# Editing a minibinder against FadA

The target is adhesion protein FadA from Cloacibacterium, possibly a single domain of it.

Target sequence: MKKIILSSLLFWNTFYFSQSAQELNNARINKSIYDSQVTNSTMVKALNDLQVSAKANKANQFKELDEKFEFNFAQKERLDAKFTTLNKKKIELEKMIIASKTEVEKEKLNRKLKQILSEFEKNQQKLKENEAELKILQEKYNSLIEK

Starting minibinder: GDEEGEEEKEEQDELRALVENAIREQFEFFGFQFDEEFEELEAIIIRAEDVEDEDEKEEIKREKKLQARRIARLAAQFLELIGAARRFLRAMRQ

A model of the two together, with the target as the first chain:
């Protein structure tokens, strides 16, 4: 579903909102105004307003990508720090298990270690998702620059 | 003369049609953008329901706030387009 929706939006944008096609249309409009009329300042102003709106829209798309990059870099920093903390807890629990003198205490510590290992797996999965999102954002950024 | 007047009218009609198409395409683009941005906001809200970790809760709260700001920014840009389109339509009546 998400893949089909994304494909439809990309096809629609390529077909109807291509930057090259819009630039060609704008050039034809500007030439037509110059050639066909003895300068209608109201019409020229209206067309300029629309062009300014289009430029602001493109700038807004870059701003959105920048914000998403910043969010994902901050998330990566948090996940990296959590990895370090979890690793320290894992090592401490492993030492305590070796030093434990009763089976009851050893079993309690092993349950805590199992929880830490589960948090490790969740953290690594989130890091994978973060890296995938950064790759997607880079591809979107490259696409905007080429247009 | 008369032939120059008729050519000028036809060129203005073609220009009007081109600008009207550009406006329509921009309105359609904003429609797709609103759908995309609201869908993303909905996904954030759904993910927030499953989160128990306090650091992740704060992260998702910030993500939701940023997405709401993006929607507000898109709405502001849409109002700018509406204003520009209204000015163009007034110019066409002249």
């Amino acid at each position: 579903m998400k893949k089909i929706i994304l494909s439809s939006l990309l096809f629609w944008n390529t077909f109807y909102f291509s930057q090259s096609a819009q630039e060609l249309n704008n050039a034809r409009i500007n030439k037509s105004i110059y050639d066909s009329q003895v300068t209608n300042s109201t019409m020229v102003k209206a067309l300029n307003d629309l062009q300014v709106s289009a430029k602001a829209n493109k700038a807004n798309q870059f701003k959105e990508l920048d914000e998403k990059f910043e969010f994902n870099f901050a998330q990566k920093e948090r996940l990296d720090a959590k990895f370090t903390t979890l690793n320290k807890k894992k090592i401490e629990l492993e030492k305590m298990i070796i030093a434990s003198k009763t089976e009851v205490e050893k079993e309690k510590l092993n349950r805590k270690l199992k929880q830490i290992l589960s948090e490790f797996e969740k953290n690594q999965q989130k890091l994978k998702e973060n890296e995938a999102e950064l790759k997607i954002l880079q591809e979107k950024y490259n696409s905007l620059i080429e247009k | 003369g008369d032939e120059e007047g008729e050519e000028e009218k036809e060129e203005q009609d073609e220009l009007r049609a081109l600008v009207e198409n550009a406006i329509r395409e921009q309105f359609e683009f904003f429609g797709f953008q609103f759908d995309e941005e609201f869908e993303e906001l909905e996904a954030i809200i759904i993910r927030a329901e499953d989160v128990e970790d306090e650091d992740e809760k704060e992260e998702i709260k910030r993500e939701k706030k940023l997405q709401a700001r993006r929607i507000a920014r898109l709405a502001a840009q849409f109002l700018e387009l509406i204003g520009a389109a209204r000015r163009f339509l007034r110019a066409m009546r002249q």

All structures and binding effects here are model predictions, not experimental findings.

## Trial 1: E11A + R73I

Binder residue E11, in helix 1, has no consistent target contact. R73, in helix 2, rests against the target's K63 and forms a salt bridge with its E67. What happens with alanine and isoleucine in their places?

Prediction: Binding is greatly reduced, and the starting design remains the incumbent. The model cannot place the variant reliably, so its contacts are unknown. Isoleucine cannot form the salt bridge, making R73I the likelier culprit, though the edits are not separated.

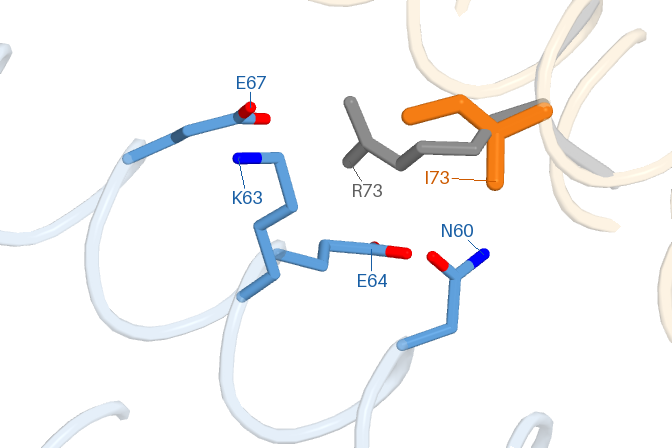
R73I overlaid on the earlier pose near target residues N60, K63, E64 and E67, with the old side chain gray, the new one orange and the target's residues blue. Each close-up shows one of several predicted models, with close polar atoms joined by dashes; a bond that most other predictions lack is treated as absent in the text.

## Trial 2: R90A

R90, late in the binder's helix 2, has no regular partner on the target. Does trimming it to alanine matter?

Prediction: Binding is essentially unchanged, and the edit is not kept. The pose moves, but A90 also finds no partner, so the arginine appears dispensable.

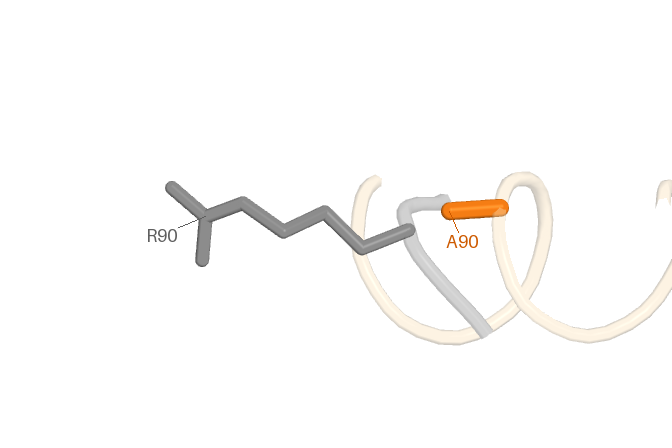
R90A, with no target residue near enough to draw.

## Trial 3: E56D + R90A

E56, early in the binder's helix 2, forms a salt bridge with the target's K126, while R90 has no partner. How does a shorter acid at 56 fare alongside the alanine?

Prediction: This is a better predicted binder, and it becomes the incumbent with both edits. In an altered pose, D56 bridges to the target's R78 as well as K126, and A90 stays uninvolved. Since R90A alone was neutral, the gain probably comes from aspartate holding its charge between the basic side chains.

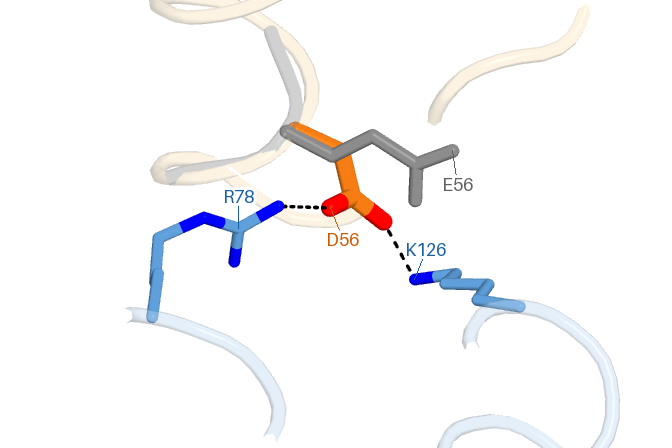
E56D near target residues R78 and K126, with the old binder overlaid on the new pose.

## Trial 4: R70N

The binder's R70, in helix 2, lies along the target's E64 and K68. It forms a salt bridge with target E67 but sits near K68's positive charge. Would neutral asparagine suit this mixed patch?

Prediction: Affinity is lower, so the incumbent stands. N70 reaches only E64, and the binder repositions. Its D55 gains a bridge to target K82, but its D56 loses target R78 and its E59 loses packing with target F71 and Q75. The E67 bridge seems to be worth the nearby repulsion.

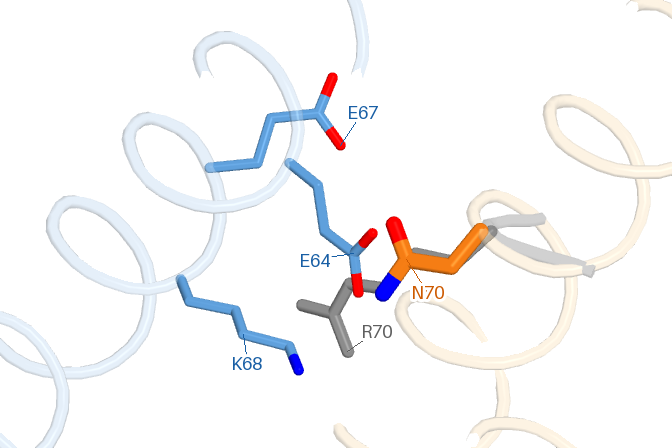
R70N near target residues E64, E67 and K68, with the old binder overlaid on the new pose.

## Trial 5: R93A

R93, the binder's penultimate residue, makes no lasting contact with the target. What does alanine do here?

Prediction: The variant is about level with the incumbent and is not adopted. The pose changes, yet A93 is equally unengaged, suggesting that this side chain contributes little.

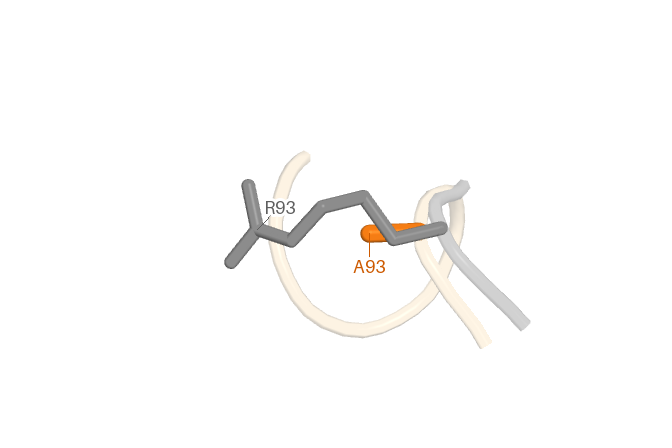
R93A, with the old binder overlaid on the new pose and no target residue near enough to draw.

## Trial 6: R70D

The binder's R70 pairs with the target's E67 and lies against its E64 and K68. What if the charge is reversed?

Prediction: The result is a much poorer predicted binder and is dropped. D70 touches E64, putting negative charge beside both glutamates. In the displaced pose, binder R69 picks up the E67 bridge and binder L66 meets target F71, without rescuing the design. Repulsion plausibly explains why aspartate costs more than asparagine.

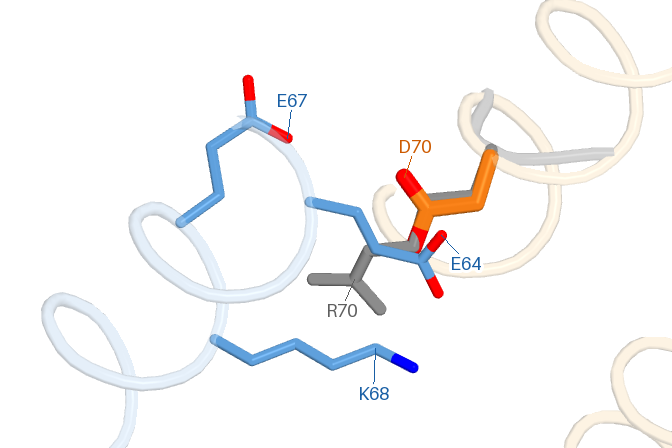
R70D near target residues E64, E67 and K68, with the old binder overlaid on the new pose.

## Trial 7: F29P + R62K

In the incumbent, F29 of helix 1 leans on the target's N57, and R62 of helix 2 grazes its F71. How do proline and lysine compare?

Prediction: Binding is roughly unchanged, and neither edit is retained. The binder resettles with P29 against target F17, K62 free of the target, and Q33 hydrogen bonding to target N57. Proline usually disrupts helices, so the tolerance hints that this stretch is adaptable.

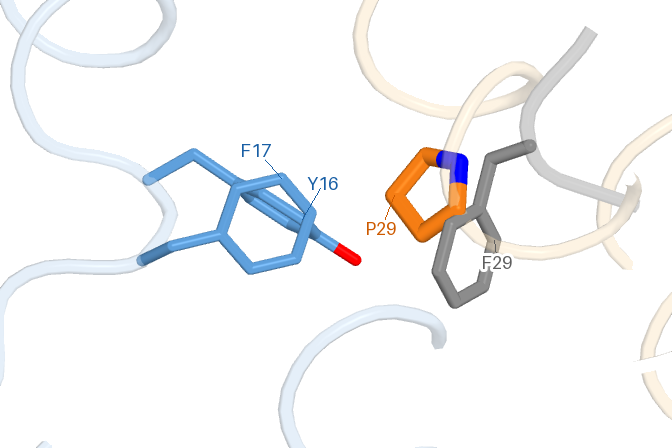
F29P near target residues Y16 and F17, with the old binder overlaid on the new pose.

## Trial 8: R73Q

The binder's R73 bridges to the target's E67 while lying against its like-charged K63. Can polar, uncharged glutamine do the job?

Prediction: Affinity is far lower, and the incumbent stays. The pose moves, and Q73 only brushes K63, with no bridge to E67. This single edit suggests that position 73 needs arginine's charge and reach, which also fits the outcome with isoleucine in trial 1.

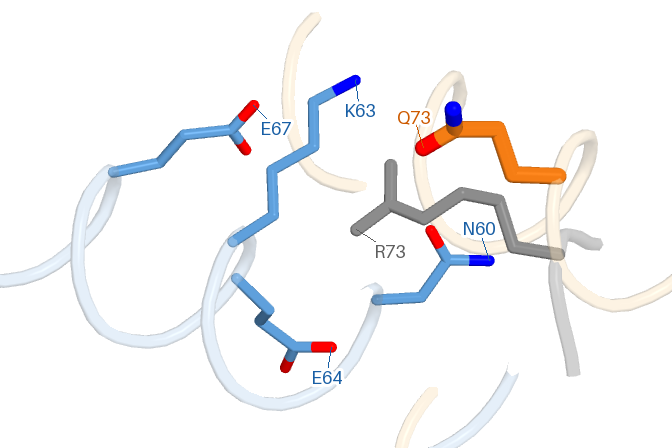
R73Q near target residues N60, K63, E64 and E67.

## Trial 9: L15F + F78N

L15, in the binder's helix 1, sits against the target's M43. F78, in helix 2, has no consistent target contact. What follows from an aromatic ring at 15 and a small amide at 78?

Prediction: Binding is sharply reduced, and both edits are discarded. F15 touches target M43 and L47, N78 stays off the target, and binder F29 loses target N57 as the pose changes. These contacts do not explain so large a drop. The new ring may crowd the interface, or F78 may support the binder's own fold.

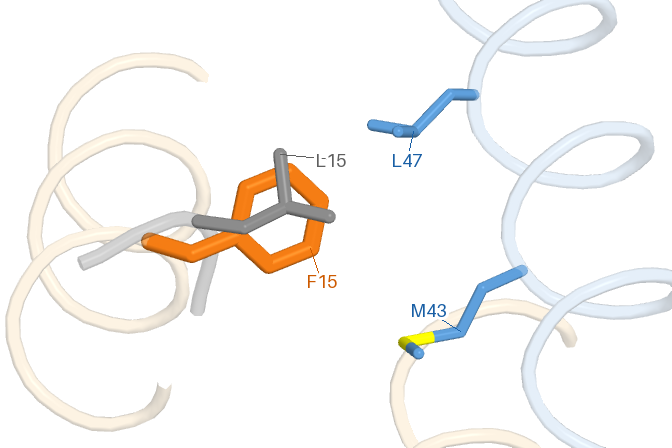
L15F near target residues M43 and L47.

## Trial 10: F27M + D53E

The binder's F27, in helix 1, has no regular target partner. D53, in the loop between the helices, forms a salt bridge with the target's K82. How do methionine and a longer acid fare?

Prediction: The variant is far inferior by the score and is set aside. M27 remains unengaged, while E53 switches to target K122. Binder D55 takes over K82, but binder D56 loses target R78 and binder E59 loses target F71. The longer acid may pull this region out of register, or removing F27 may weaken the fold.

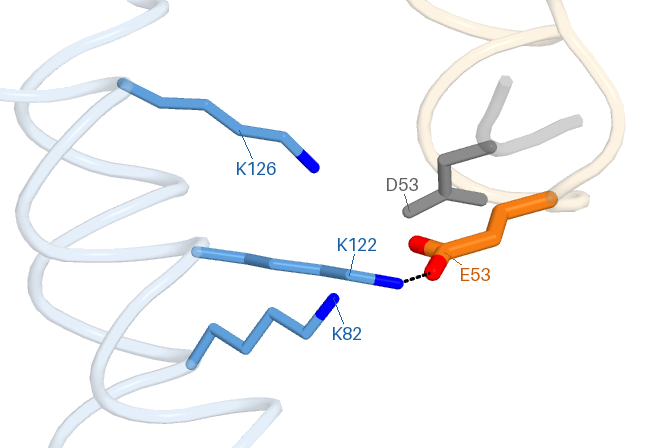
D53E near target residues K82, K122 and K126.

## Trial 11: E59V

E59, in the binder's helix 2, lies against the target's F71 and Q75, hydrogen bonds to Q75 and forms a salt bridge with its R78. Does hydrophobic valine suit this spot?

Prediction: It makes a poorer predicted binder, leaving the incumbent in place. In a changed pose, V59 touches F71 and R78 but forms neither polar bond. Glutamate probably fits because its carbon chain meets the ring while its carboxylate serves the polar neighbors.

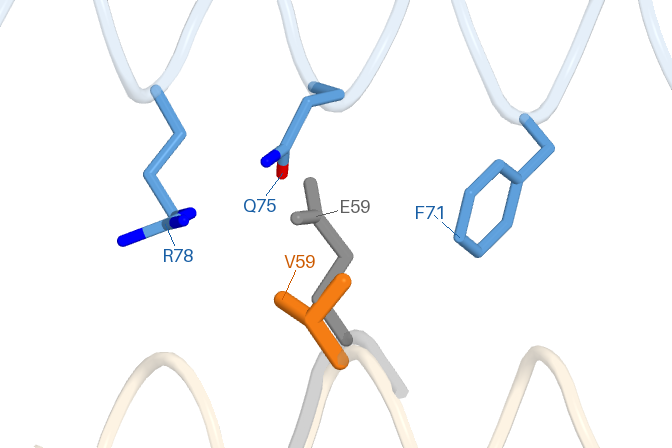
E59V near target residues F71, Q75 and R78, with the old binder overlaid on the new pose.

## Trial 12: L81F

L81, in the binder's helix 2, only skims the target's L50. What does phenylalanine do here?

Prediction: Binding is improved, and this variant becomes the incumbent. F81 settles against L50, probably filling hydrophobic space that leucine left open. The pose also adjusts: binder V19 meets target I29, and binder E25 and Q26 hydrogen bond to target N25 and Q22, respectively. Binder F29 and Q77 give up packing with target N57.

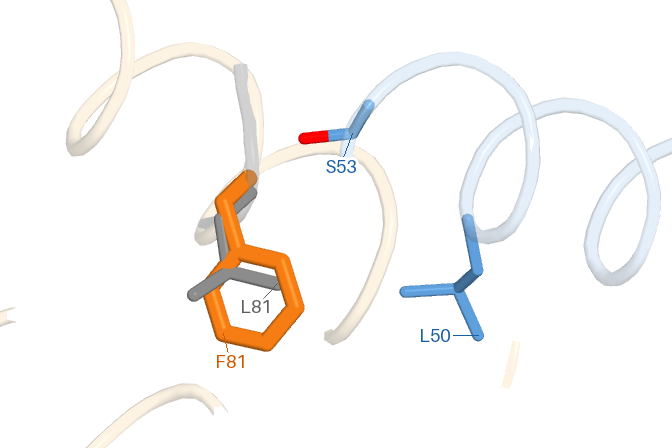
L81F near target residues L50 and S53, with the old binder overlaid on the new pose.

## Trial 13: V19I + A84D

The binder's V19, in helix 1, contacts the target's I29 and L47. A84, in helix 2, nestles against the target's D49 and L50. How are isoleucine and aspartate received?

Prediction: Affinity is much lower, so neither edit carries forward. I19 keeps L47 but loses I29, and the hydrogen bonds from binder E25 and Q26 disappear. D84 retains the old neighbors, placing its charge beside acidic D49 and nonpolar L50. That mismatch is a likely cause, although V19I may share the blame.

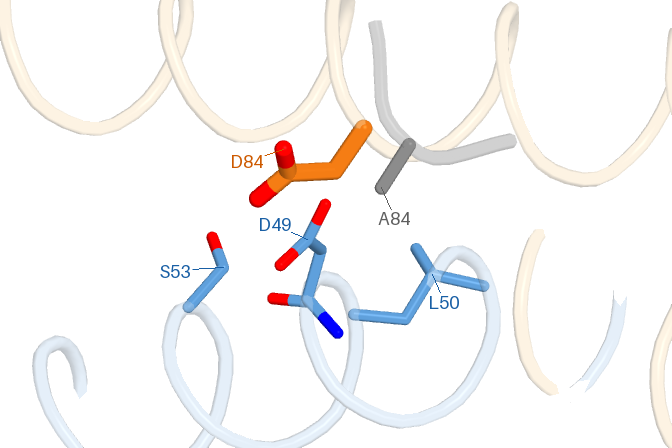
A84D near target residues D49, L50 and S53.

## Trial 14: F29E + M92A

The binder's F29 now rests on the target's F15, Q19 and Q61, and M92, near the end of helix 2, touches its M43. What happens when glutamate and alanine replace them?

Prediction: Binding is practically unchanged, and the incumbent holds. E29 only grazes target N57, Q61 and K147, and A92 hardly reaches M43. Binder Q26 trades its hydrogen bond from target Q22 to N57, while binder F30 and Q33 gain packing with N57 and Q61, respectively. These neighbors may make up for the lost contacts.

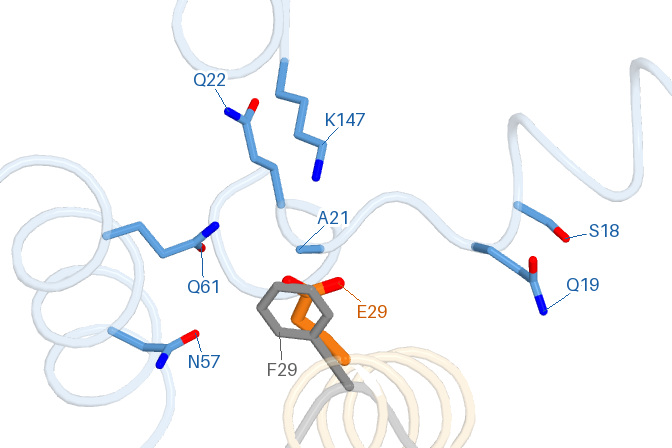
F29E near target residues including Q19, N57, Q61 and K147.

## Trial 15: E42D

E42, in the binder's helix 1, has no lasting target contact. Does shortening it make a difference?

Prediction: Affinity is about the same, and the edit is not kept. D42 also stays off the target, and a new contact between binder F32 and target T14 brings no clear benefit. Either acid appears acceptable.

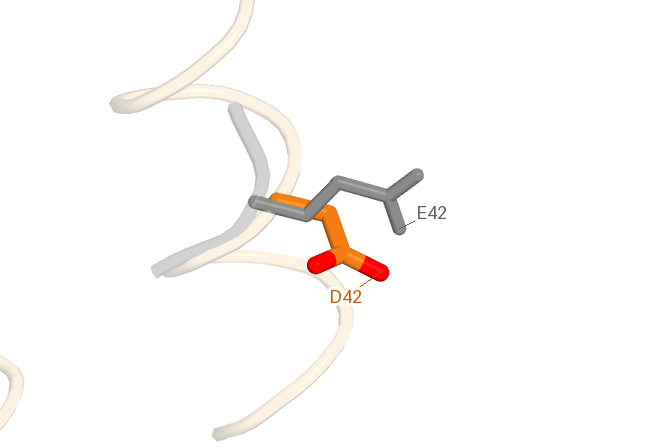
E42D, with no target residue near enough to draw.

## The final design

The best design comes from trial 12 and carries E56D + L81F + R90A. It is a better predicted binder than the start, and its interface is modelled with confidence.

Final sequence: GDEEGEEEKEEQDELRALVENAIREQFEFFGFQFDEEFEELEAIIIRAEDVEDEDDKEEIKREKKLQARRIARLAAQFLEFIGAARRFLAAMRQ

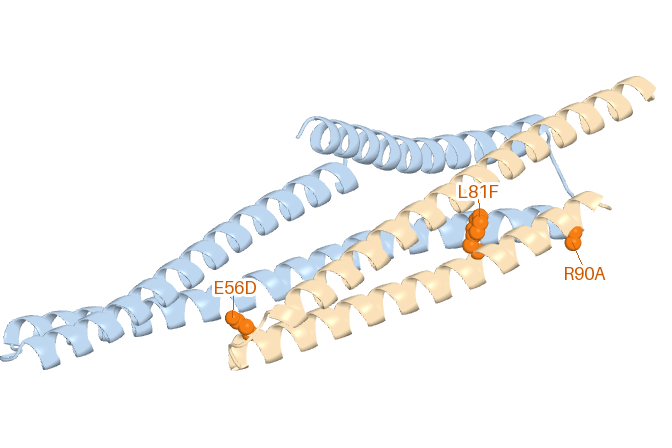
The final complex, with the target pale blue, the binder pale orange and the side chains that differ from the start as orange spheres.

## What FadA wants from a binder

The predictions favor a helix 2 that matches the target's changing chemistry along its length. At the loop end, binder acids D53, D56 and E59 meet the target's basic K82, K126 and R78. Aspartate is preferred to glutamate at 56, and glutamate to valine at 59. In the middle, arginines at binder positions 70 and 73 pair with target E67.

Farther along, the predictions favor phenylalanine at binder position 81 against target L50, with small, uncharged A84 beside it. Binder L15, V19 and F88 extend this hydrophobic contact across target I29, M43 and L47, though none is tested alone. Binder positions 29, 42, 62, 90, 92 and 93 appear more forgiving.

The clearest things to avoid are neutralizing binder R70 or R73, reversing the charge at 70, and removing the carboxylate at 59. Paired edits also argue for caution about an acid at 84, a longer acid at 53, more bulk at 15 or 19, and replacing F27 or F78, which may matter without steadily touching the target.